# Nanobody variants against the UPF0102 protein SAMN04487827_0766

The target is UPF0102 protein SAMN04487827_0766 from Prevotellaceae: MAAHNELGRWGEEVASEFLQHQGYEILERDWKSGHHDLDIIATKGDTLVFVEVKTRRNRLYGAPEEAIDYKKRLALQSAINHYVKSHCAYANVRFDVISIVGMIGNNMPEIDHIMDVTLI

Starting nanobody (numbered sequentially, not by an antibody scheme): ELQLVESGGGLVQAGGSLTVSCAASGRLSDYFLSGWSRQAPGKERELVAGILQSGKTHYADTVKGRFTISRDNAKNTLYLQMNSLKPEDTAMYYCAAQAYNPSSRSETYWGQGTQVTVSG

The predicted pose of the binder on its target:
Amino acid sequence: MAAHNELGRWGEEVASEFLQHQGYEILERDWKSGHHDLDIIATKGDTLVFVEVKTRRNRLYGAPEEAIDYKKRLALQSAINHYVKSHCAYANVRFDVISIVGMIGNNMPEIDHIMDVTLI
Amino acid sequence: ELQLVESGGGLVQAGGSLTVSCAASGRLSDYFLSGWSRQAPGKERELVAGILQSGKTHYADTVKGRFTISRDNAKNTLYLQMNSLKPEDTAMYYCAAQAYNPSSRSETYWGQGTQVTVSG
Repeated sequence: MAAHNELGRWGEEVASEFLQHQGYEILERDWKSGHHDLDIIATKGDTLVFVEVKTRRNRLYGAPEEAIDYKKRLALQSAINHYVKSHCAYANVRFDVISIVGMIGNNMPEIDHIMDVTLI
Repeated sequence: ELQLVESGGGLVQAGGSLTVSCAASGRLSDYFLSGWSRQAPGKERELVAGILQSGKTHYADTVKGRFTISRDNAKNTLYLQMNSLKPEDTAMYYCAAQAYNPSSRSETYWGQGTQVTVSG
């Protein structure tokens, strides 16, 4: 069994606290939907925001969201639809990526918050 | 804009203890993540310990159980208590803090470092 990495947990804690400092309210962490979990579900104003947390060694050229493979994108869309169908309607729904750079290399982690990422 | 000044480094025998301090020119409680990194000669800088604004902490595996990070908000000072020191802990120790970046990215402020040398 691959070790459940305390560094990955730390990254999700960093992302959650970063969002709260930016005025987000955290609704759920690690929300289960079938075969996939949603890392963070939050609100800001009347917008429901789903956040995927990614860890990377260094910043990549191009859009960081391109690191989410197509199969995972489909699973995330399905999980988001499931959550939306089972909860109160929101005026806006958004998917974001928080990329935490440097953690894999044991550097001080840095945040890239990429808002409004298209899944499909 | 944030200035961080480390102190308390020095020469210590293996098995000994040492506390390093980091005085900040501003309110550390305004930064969502603060921490200590270290760099040994010929090696890359590595994260040693981090502390979130909430007080939640993280430690590198190599120091877990031996090192303790703490923050005194009244004195704007970050501490690293190092116990059971080993020669491989020899490094320049850097204080860091992360601030909100209006472009939705964090920005890291670094101190100049304080040398810790463990002999024996």

All structures and binding effects here are predicted by computation, and none has been measured.

## 1. L52R+S104K

The binder's Leu52, in CDR2, rests against the target's helical residues Trp10, Glu13, Val14 and Glu17. Ser104, in CDR3, contacts target His113 and pairs with it backbone to backbone.

The mutant is predicted to be severely damaging, so the starting design remains the incumbent. No reliable bound arrangement emerges. Arginine may fit poorly against Trp10 and Val14 despite the nearby glutamates, but either change could be responsible.

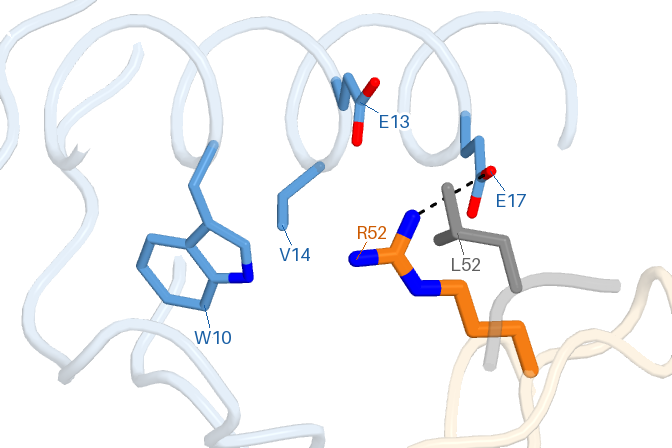
L52R, with the old side chain in gray, the new one in orange, and target Trp10, Glu13, Val14 and Glu17 in blue. Dashes in these pictures mark polar contacts in a single prediction; some don't hold up in repeat predictions, and the text doesn't count them.

## 2. F32L+L52D

Phe32 in CDR1 sits against target Phe18, His21 and Ile111. It becomes leucine, while binder Leu52, on the target's Trp10 to Glu17 stretch, becomes aspartate.

The predicted effect is strongly negative, and the model cannot place the binder with confidence. A carboxylate between target Glu13 and Glu17 would plausibly be repelled, though the loss of the ring at 32 may also contribute.

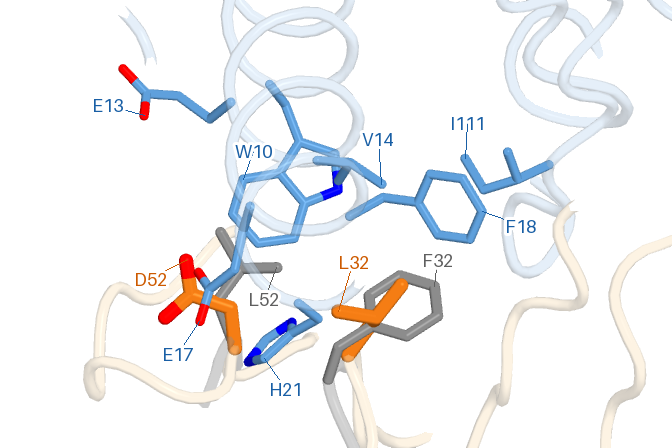
F32L+L52D laid onto the earlier design's pose, with target Trp10, Glu13, Val14, Glu17, Phe18, His21 and Ile111.

## 3. F32K

Here Phe32 changes alone, putting lysine where the binder's ring meets target Phe18, His21 and Ile111.

By the model, this mutant is far less likely to bind. It has no dependable pose to inspect, but burying a charged amine in a largely nonpolar patch is a likely cost.

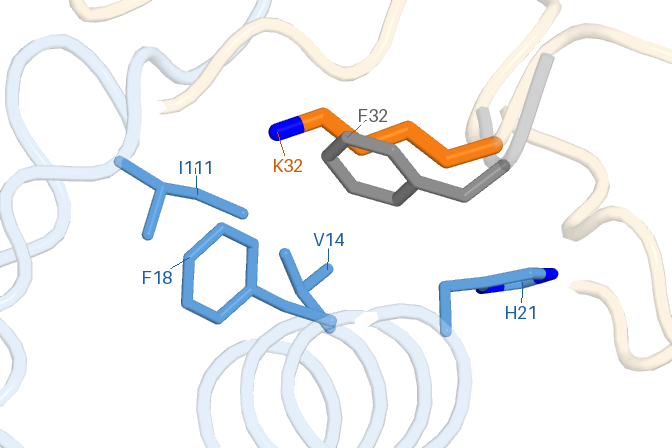
F32K beside target Val14, Phe18, His21 and Ile111.

## 4. L52V+R105Y

Valine shortens binder Leu52, which touches target Trp10, Glu13, Val14 and Glu17. Tyrosine replaces CDR3's Arg105, which forms a salt bridge with target Asp112 but also lies near the like charge of target Arg59.

The pair is predicted to be tolerated, with no real gain, and the incumbent stays. Val52 loses only Glu13 among its neighbors. Tyr105 gives up the salt bridge, lies against target Phe18 and His113, and hydrogen bonds to the His113 backbone, while binder Ser104 loses its own bond there. Gains and losses may cancel, and a smaller nonpolar residue at 52 seems acceptable in this combination.

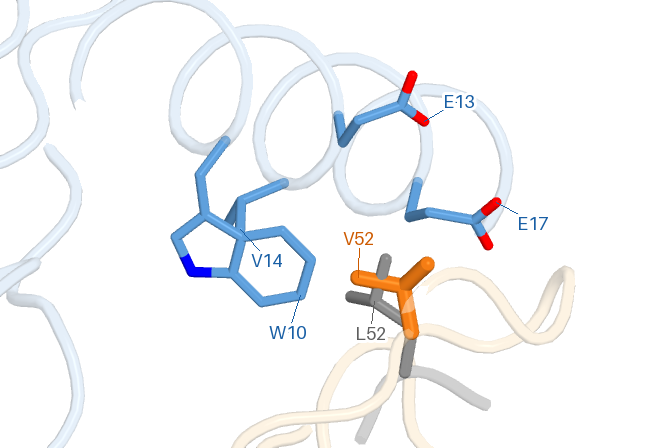
L52V among target Trp10, Glu13, Val14 and Glu17.

## 5. F32R

Arginine takes the place of the CDR1 ring that contacts target Phe18, His21 and Ile111.

The result is a poorer predicted binder, with no trustworthy complex. As with lysine, the likely trouble is a long, charged side chain in a mostly hydrophobic site.

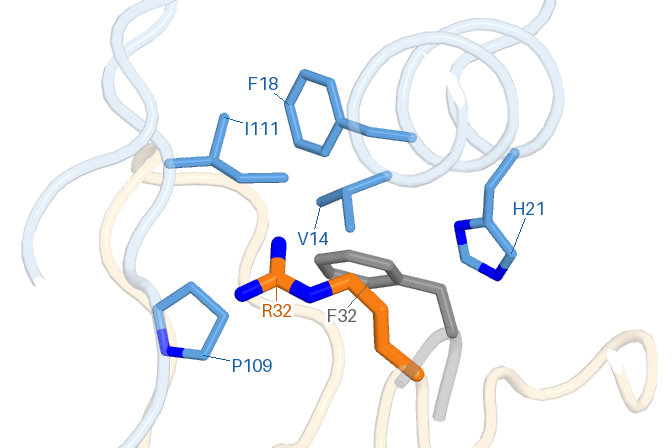
F32R with target Val14, Phe18, His21, Pro109 and Ile111.

## 6. G35W+T108R

Gly35 in CDR1 and Thr108 in CDR3 each only graze Met108, in a loop of the target. Both receive much larger side chains.

These changes are predicted to be damaging, and the binder's placement becomes uncertain. There may be too little room around the methionine for so much bulk, although the two effects cannot be separated.

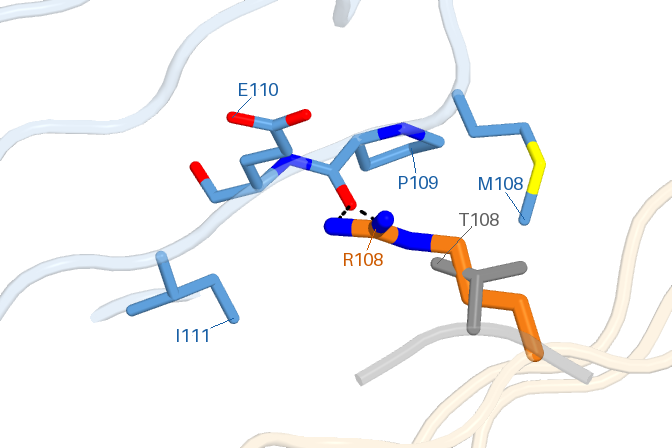
The binder's T108R near target Met108, Pro109, Glu110 and Ile111.

## 7. F32S

A small, polar serine replaces binder Phe32 against target Phe18, His21 and Ile111.

The predicted effect is about neutral, and the incumbent keeps its phenylalanine. Ser32 retains only the His21 contact, so the contacts do not explain why it costs so little. The comparison does suggest that lysine and arginine suffer more from what they introduce than from the missing ring.

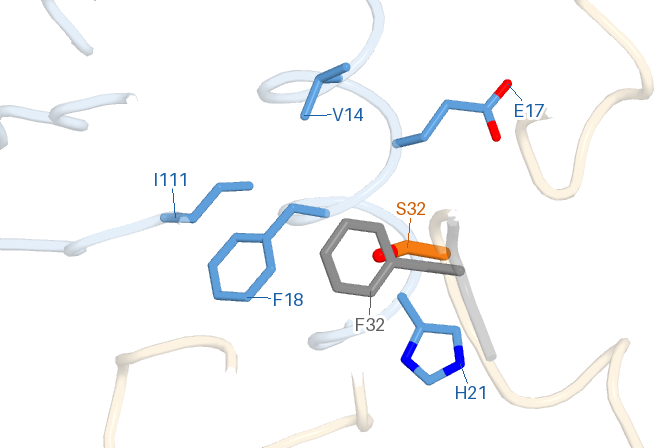
F32S facing target Val14, Glu17, Phe18, His21 and Ile111.

## 8. Q98A

Gln98 in CDR3 hydrogen bonds to the backbone of target Pro109. Alanine cuts its side chain down to a methyl group.

This change is predicted to be advantageous, and the mutant becomes the incumbent. Ala98 itself only brushes target Met108. Binder Thr108 now settles against that methionine as Leu47 loses touch with it, and framework Arg45 reaches target Asn107. Removing a bulky polar group may let the target loop sit more comfortably, outweighing the lost hydrogen bond.

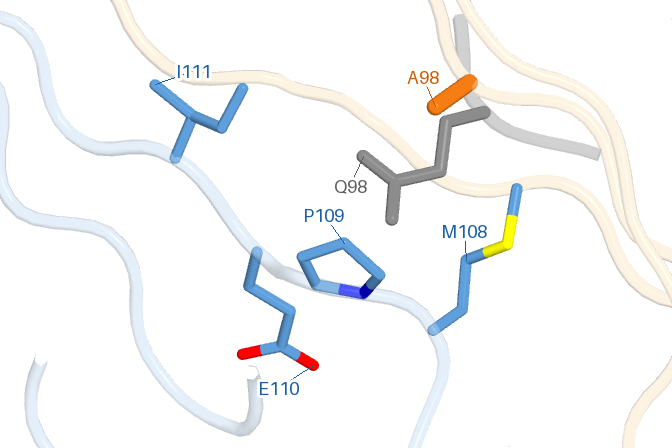
Q98A alongside target Met108, Pro109, Glu110 and Ile111.

## 9. S54A+T108A

Ser54 in CDR2 hydrogen bonds to target Glu17 through both its backbone and its side chain. Binder Thr108 leans on target Met108.

The double alanine mutant is less likely to bind, by the model, and is set aside. Ala54 keeps the backbone bond but loses the one from the hydroxyl, while Ala108 still touches the methionine. A reduced hold on Glu17 is the most visible explanation, though the smaller side chain at 108 could matter too.

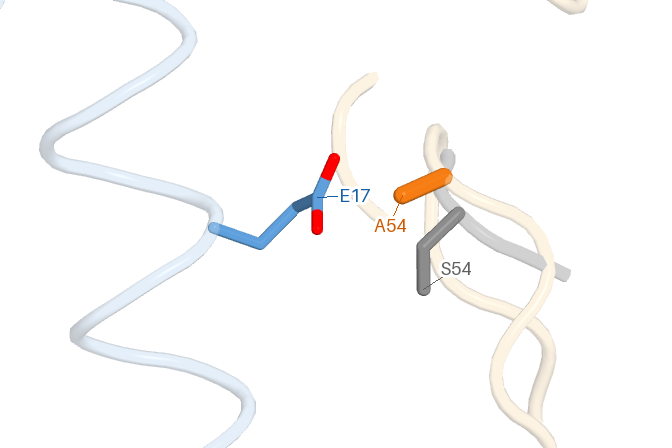
S54A next to target Glu17.

## 10. L33W

Leu33 in CDR1 lies between the target's helical Trp10 and its loop residues Met108 and Pro109. Tryptophan keeps the position hydrophobic and enlarges it.

This is a much poorer predicted binder, for which no convincing pose is found. The rigid indole is probably too large for the space between helix and loop.

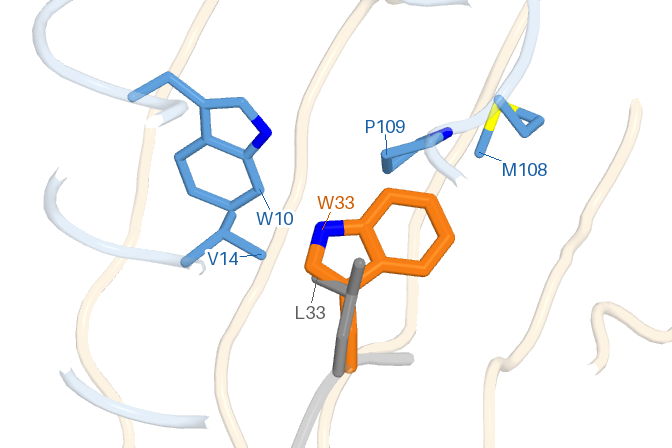
L33W amid target Trp10, Val14, Met108 and Pro109.

## 11. L33I

The same binder leucine, in contact with target Trp10, Met108 and Pro109, now becomes its isomer.

The predicted effect is negative, so leucine stays. Ile33 touches the same residues, and farther away binder Arg45 loses target Asn107. Those contacts explain little. Branching closer to the backbone may make for a less comfortable fit, which would mean this site reads shape as well as hydrophobicity.

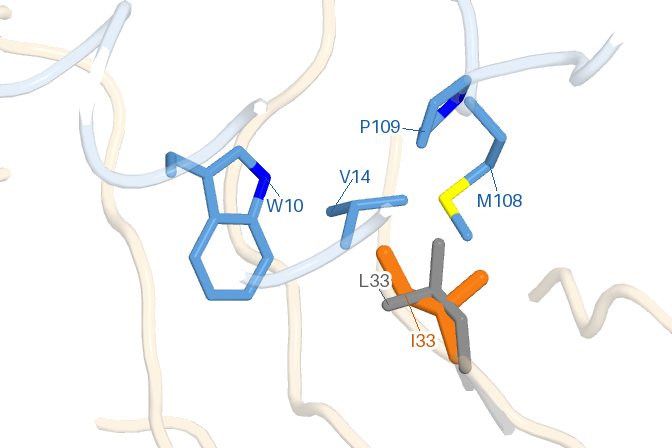
L33I with target Trp10, Val14, Met108 and Pro109.

## 12. Y31F+H58Y

Tyr31 in CDR1 has no consistent contact with the target. His58 in CDR2 lies against target Trp10.

Together the changes give a better predicted binder, and both join Q98A in the new incumbent. Tyr58 touches target Trp10, Glu13 and Ile104, spanning helix and loop, while Phe31 only skims target His21. The framework also engages the loop more closely: Glu46 meets target Gly105, and Leu47 gains Ile104 and a backbone hydrogen bond with Gly105. In exchange, binder Leu33 and Leu52 lose Trp10, and Arg45 loses Asn107. The larger ring at 58 looks like the main contributor, but neither change is tested alone.

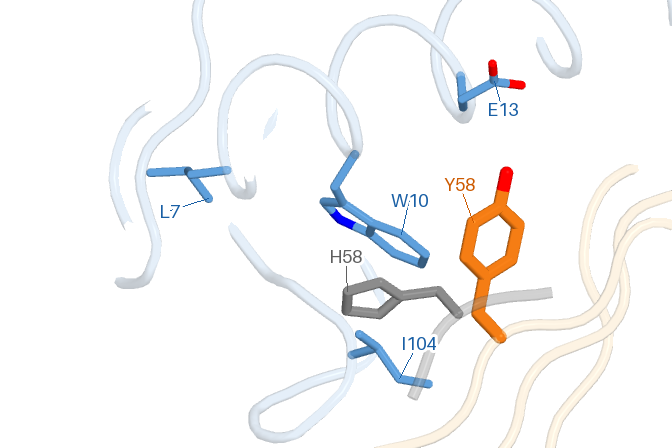
H58Y near target Leu7, Trp10, Glu13 and Ile104.

## 13. S54R+Y100A

Binder Ser54, hydrogen bonded to target Glu17, becomes arginine. Tyr100 in CDR3, which in the incumbent rests on target Phe18 and Gln22, becomes alanine.

By the model, this mutant is more likely to bind, and it takes over as incumbent. Arg54 keeps the backbone bond to Glu17, adds a salt bridge to it, and lies along both Glu17 and target Gln20. Ala100 still reaches Phe18 and Gln22, suggesting that the ring is dispensable. Binder Lys56 loses its salt bridge with target Glu13. A long cation on the acidic helix face is a plausible source of the gain, although trimming position 100 may share the credit.

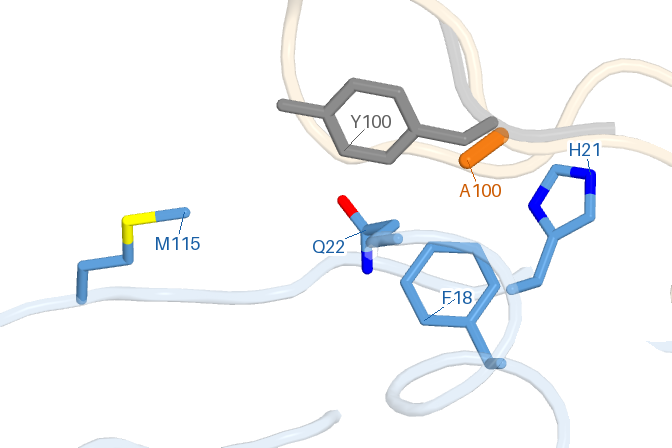
Y100A beside target Phe18, His21, Gln22 and Met115.

## 14. F32V

Binder Phe32 now contacts target Glu17, Phe18, His21 and Ile111. Valine is also nonpolar, but short and branched.

The change is predicted to be damaging. Val32 keeps Glu17 and Phe18 but no longer reaches His21 or Ile111, and binder Ala100 shifts from target Gln22 to His21. Size alone is an incomplete explanation, since serine is tolerated in an earlier background. Valine's branching, or the loss of the His21 contact that serine keeps, may be the difference.

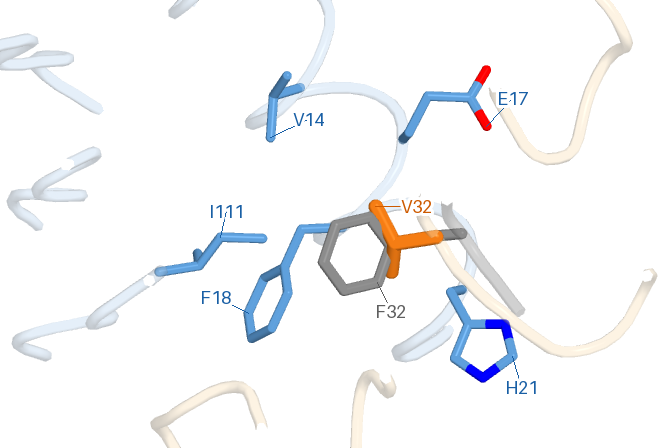
F32V among target Val14, Glu17, Phe18, His21 and Ile111.

## 15. D30T+Y59R

Asp30 in CDR1 uses its backbone to hydrogen bond with target His21. Tyr59 in CDR2 makes only glancing contact with target Ile104.

Predicted binding is essentially unchanged, and neither change is carried forward. Thr30 makes the same backbone bond, and the binder's Arg59 stays just as peripheral. Presumably neither side chain does much at the interface.

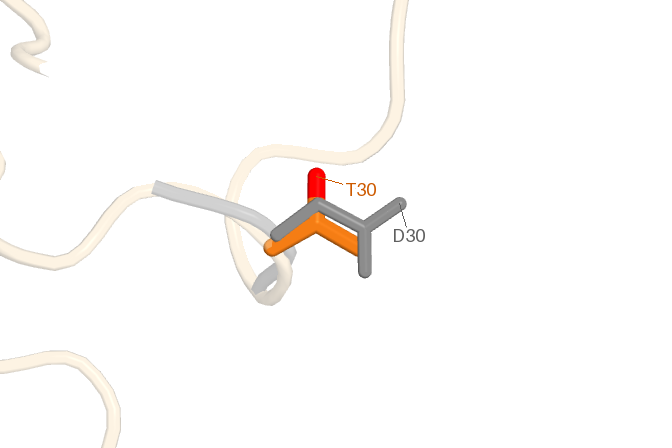
D30T, with no target residue close enough to be drawn.

## 16. Y58F

This change removes the hydroxyl from binder Tyr58, which in the current incumbent touches target Trp10 and Ile104.

It is predicted to be tolerated without an advantage, so tyrosine stays. Phe58 keeps both contacts and adds target Glu13, whose salt bridge with binder Lys56 returns. The ring appears to be the useful part of this residue, with the hydroxyl optional.

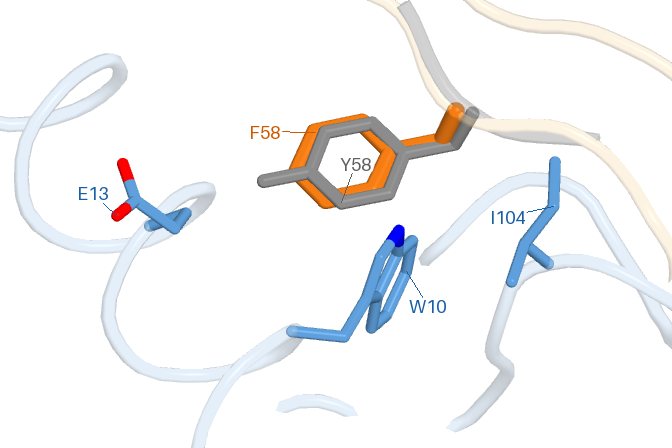
Y58F with target Trp10, Glu13 and Ile104.

## 17. L33R+G50E

Binder Leu33 sits against target Met108 and Pro109, while Gly50 in CDR2 scarcely reaches target Ile104. Both positions become charged.

The predicted effect is negative by a wide margin. Glu50 hydrogen bonds to target Trp10, but Arg33 keeps only Pro109. Elsewhere, binder Tyr58 loses Ile104 and Arg54 loses its salt bridge with target Glu17. Charge and bulk in this nonpolar region probably disturb the fit by more than a new hydrogen bond can repay, though the blame cannot be divided between the changes.

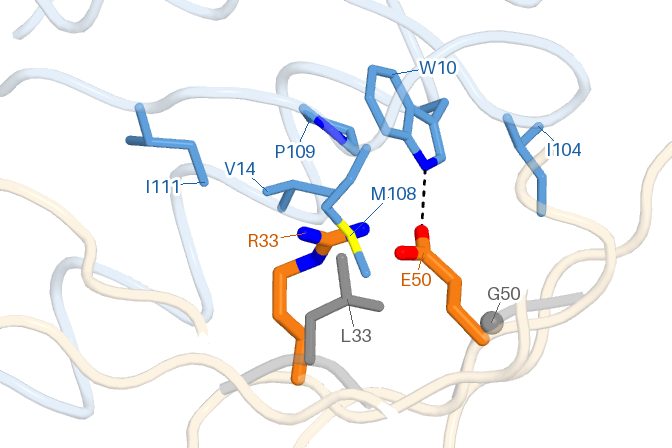
L33R+G50E amid target Trp10, Val14, Ile104, Met108, Pro109 and Ile111.

## 18. F32Y

Tyrosine adds a hydroxyl to the binder ring that meets target Glu17, Phe18, His21 and Ile111.

By the model, the mutant is about as likely to bind as the incumbent, which is retained. Tyr32 keeps the same neighbors, so the site seems to accommodate the hydroxyl without profiting from it.

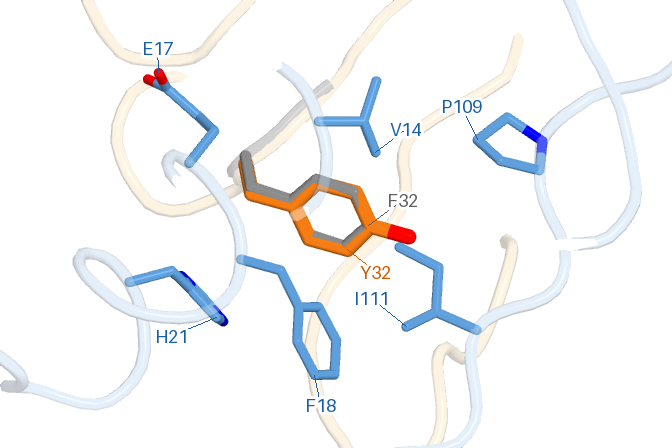
F32Y beside target Val14, Glu17, Phe18, His21, Pro109 and Ile111.

## The final design and what the target wants

The best design of the series carries Y31F+S54R+H58Y+Q98A+Y100A. It is a far better predicted binder than the start, with a confidently modelled interface.

Final sequence: ELQLVESGGGLVQAGGSLTVSCAASGRLSDFFLSGWSRQAPGKERELVAGILQRGKTYYADTVKGRFTISRDNAKNTLYLQMNSLKPEDTAMYYCAAAAANPSSRSETYWGQGTQVTVSG

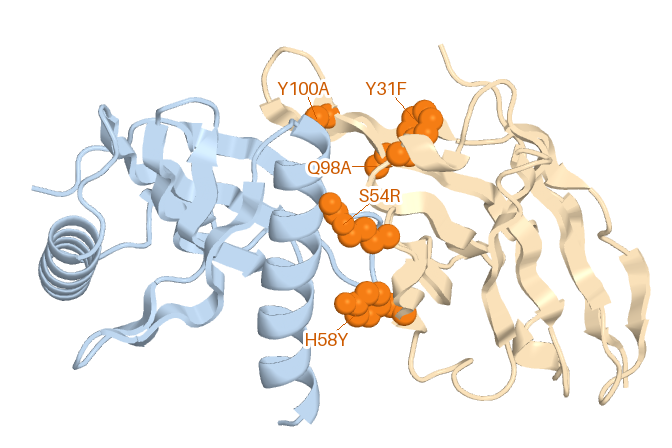
The whole final complex, with the target in pale blue, the binder in pale orange, and side chains that differ from the start as orange spheres.

The predictions favor a binder that engages the target's helix, loop and strand together. Along the helix, CDR2 gathers around target Glu17: Leu52 rests on it, Gln53 and Arg54 offer backbone hydrogen bonds, and Arg54 adds a salt bridge. The favored pattern is nonpolar at binder position 52, able to bond with the glutamate at 54, and tyrosine or phenylalanine at 58 to span target Trp10 and Ile104. Much of that evidence comes from paired changes.

Between helix and strand, binder position 32 takes phenylalanine or tyrosine against target Phe18, His21 and Ile111, and serine is also tolerated. At the target loop, Met108 is surrounded by binder Leu33, Leu47, Ala96, Thr108 and Trp110, and the model prefers leucine at 33 and a small alanine at 98. Backbone pairing completes the interface, joining binder Leu47 to target Gly105 and Asn106, and binder Ser104 and Ser106 to target His113 and Ile111, respectively. The salt bridge from binder Arg105 to target Asp112 appears replaceable, and binder positions 30 and 59 seem permissive.

The predictions argue against lysine, arginine or valine at binder position 32, and against tryptophan or isoleucine at 33. With less certainty, because the changes come in pairs, they also disfavor charge at 33, 50 or 52 and added bulk around target Met108.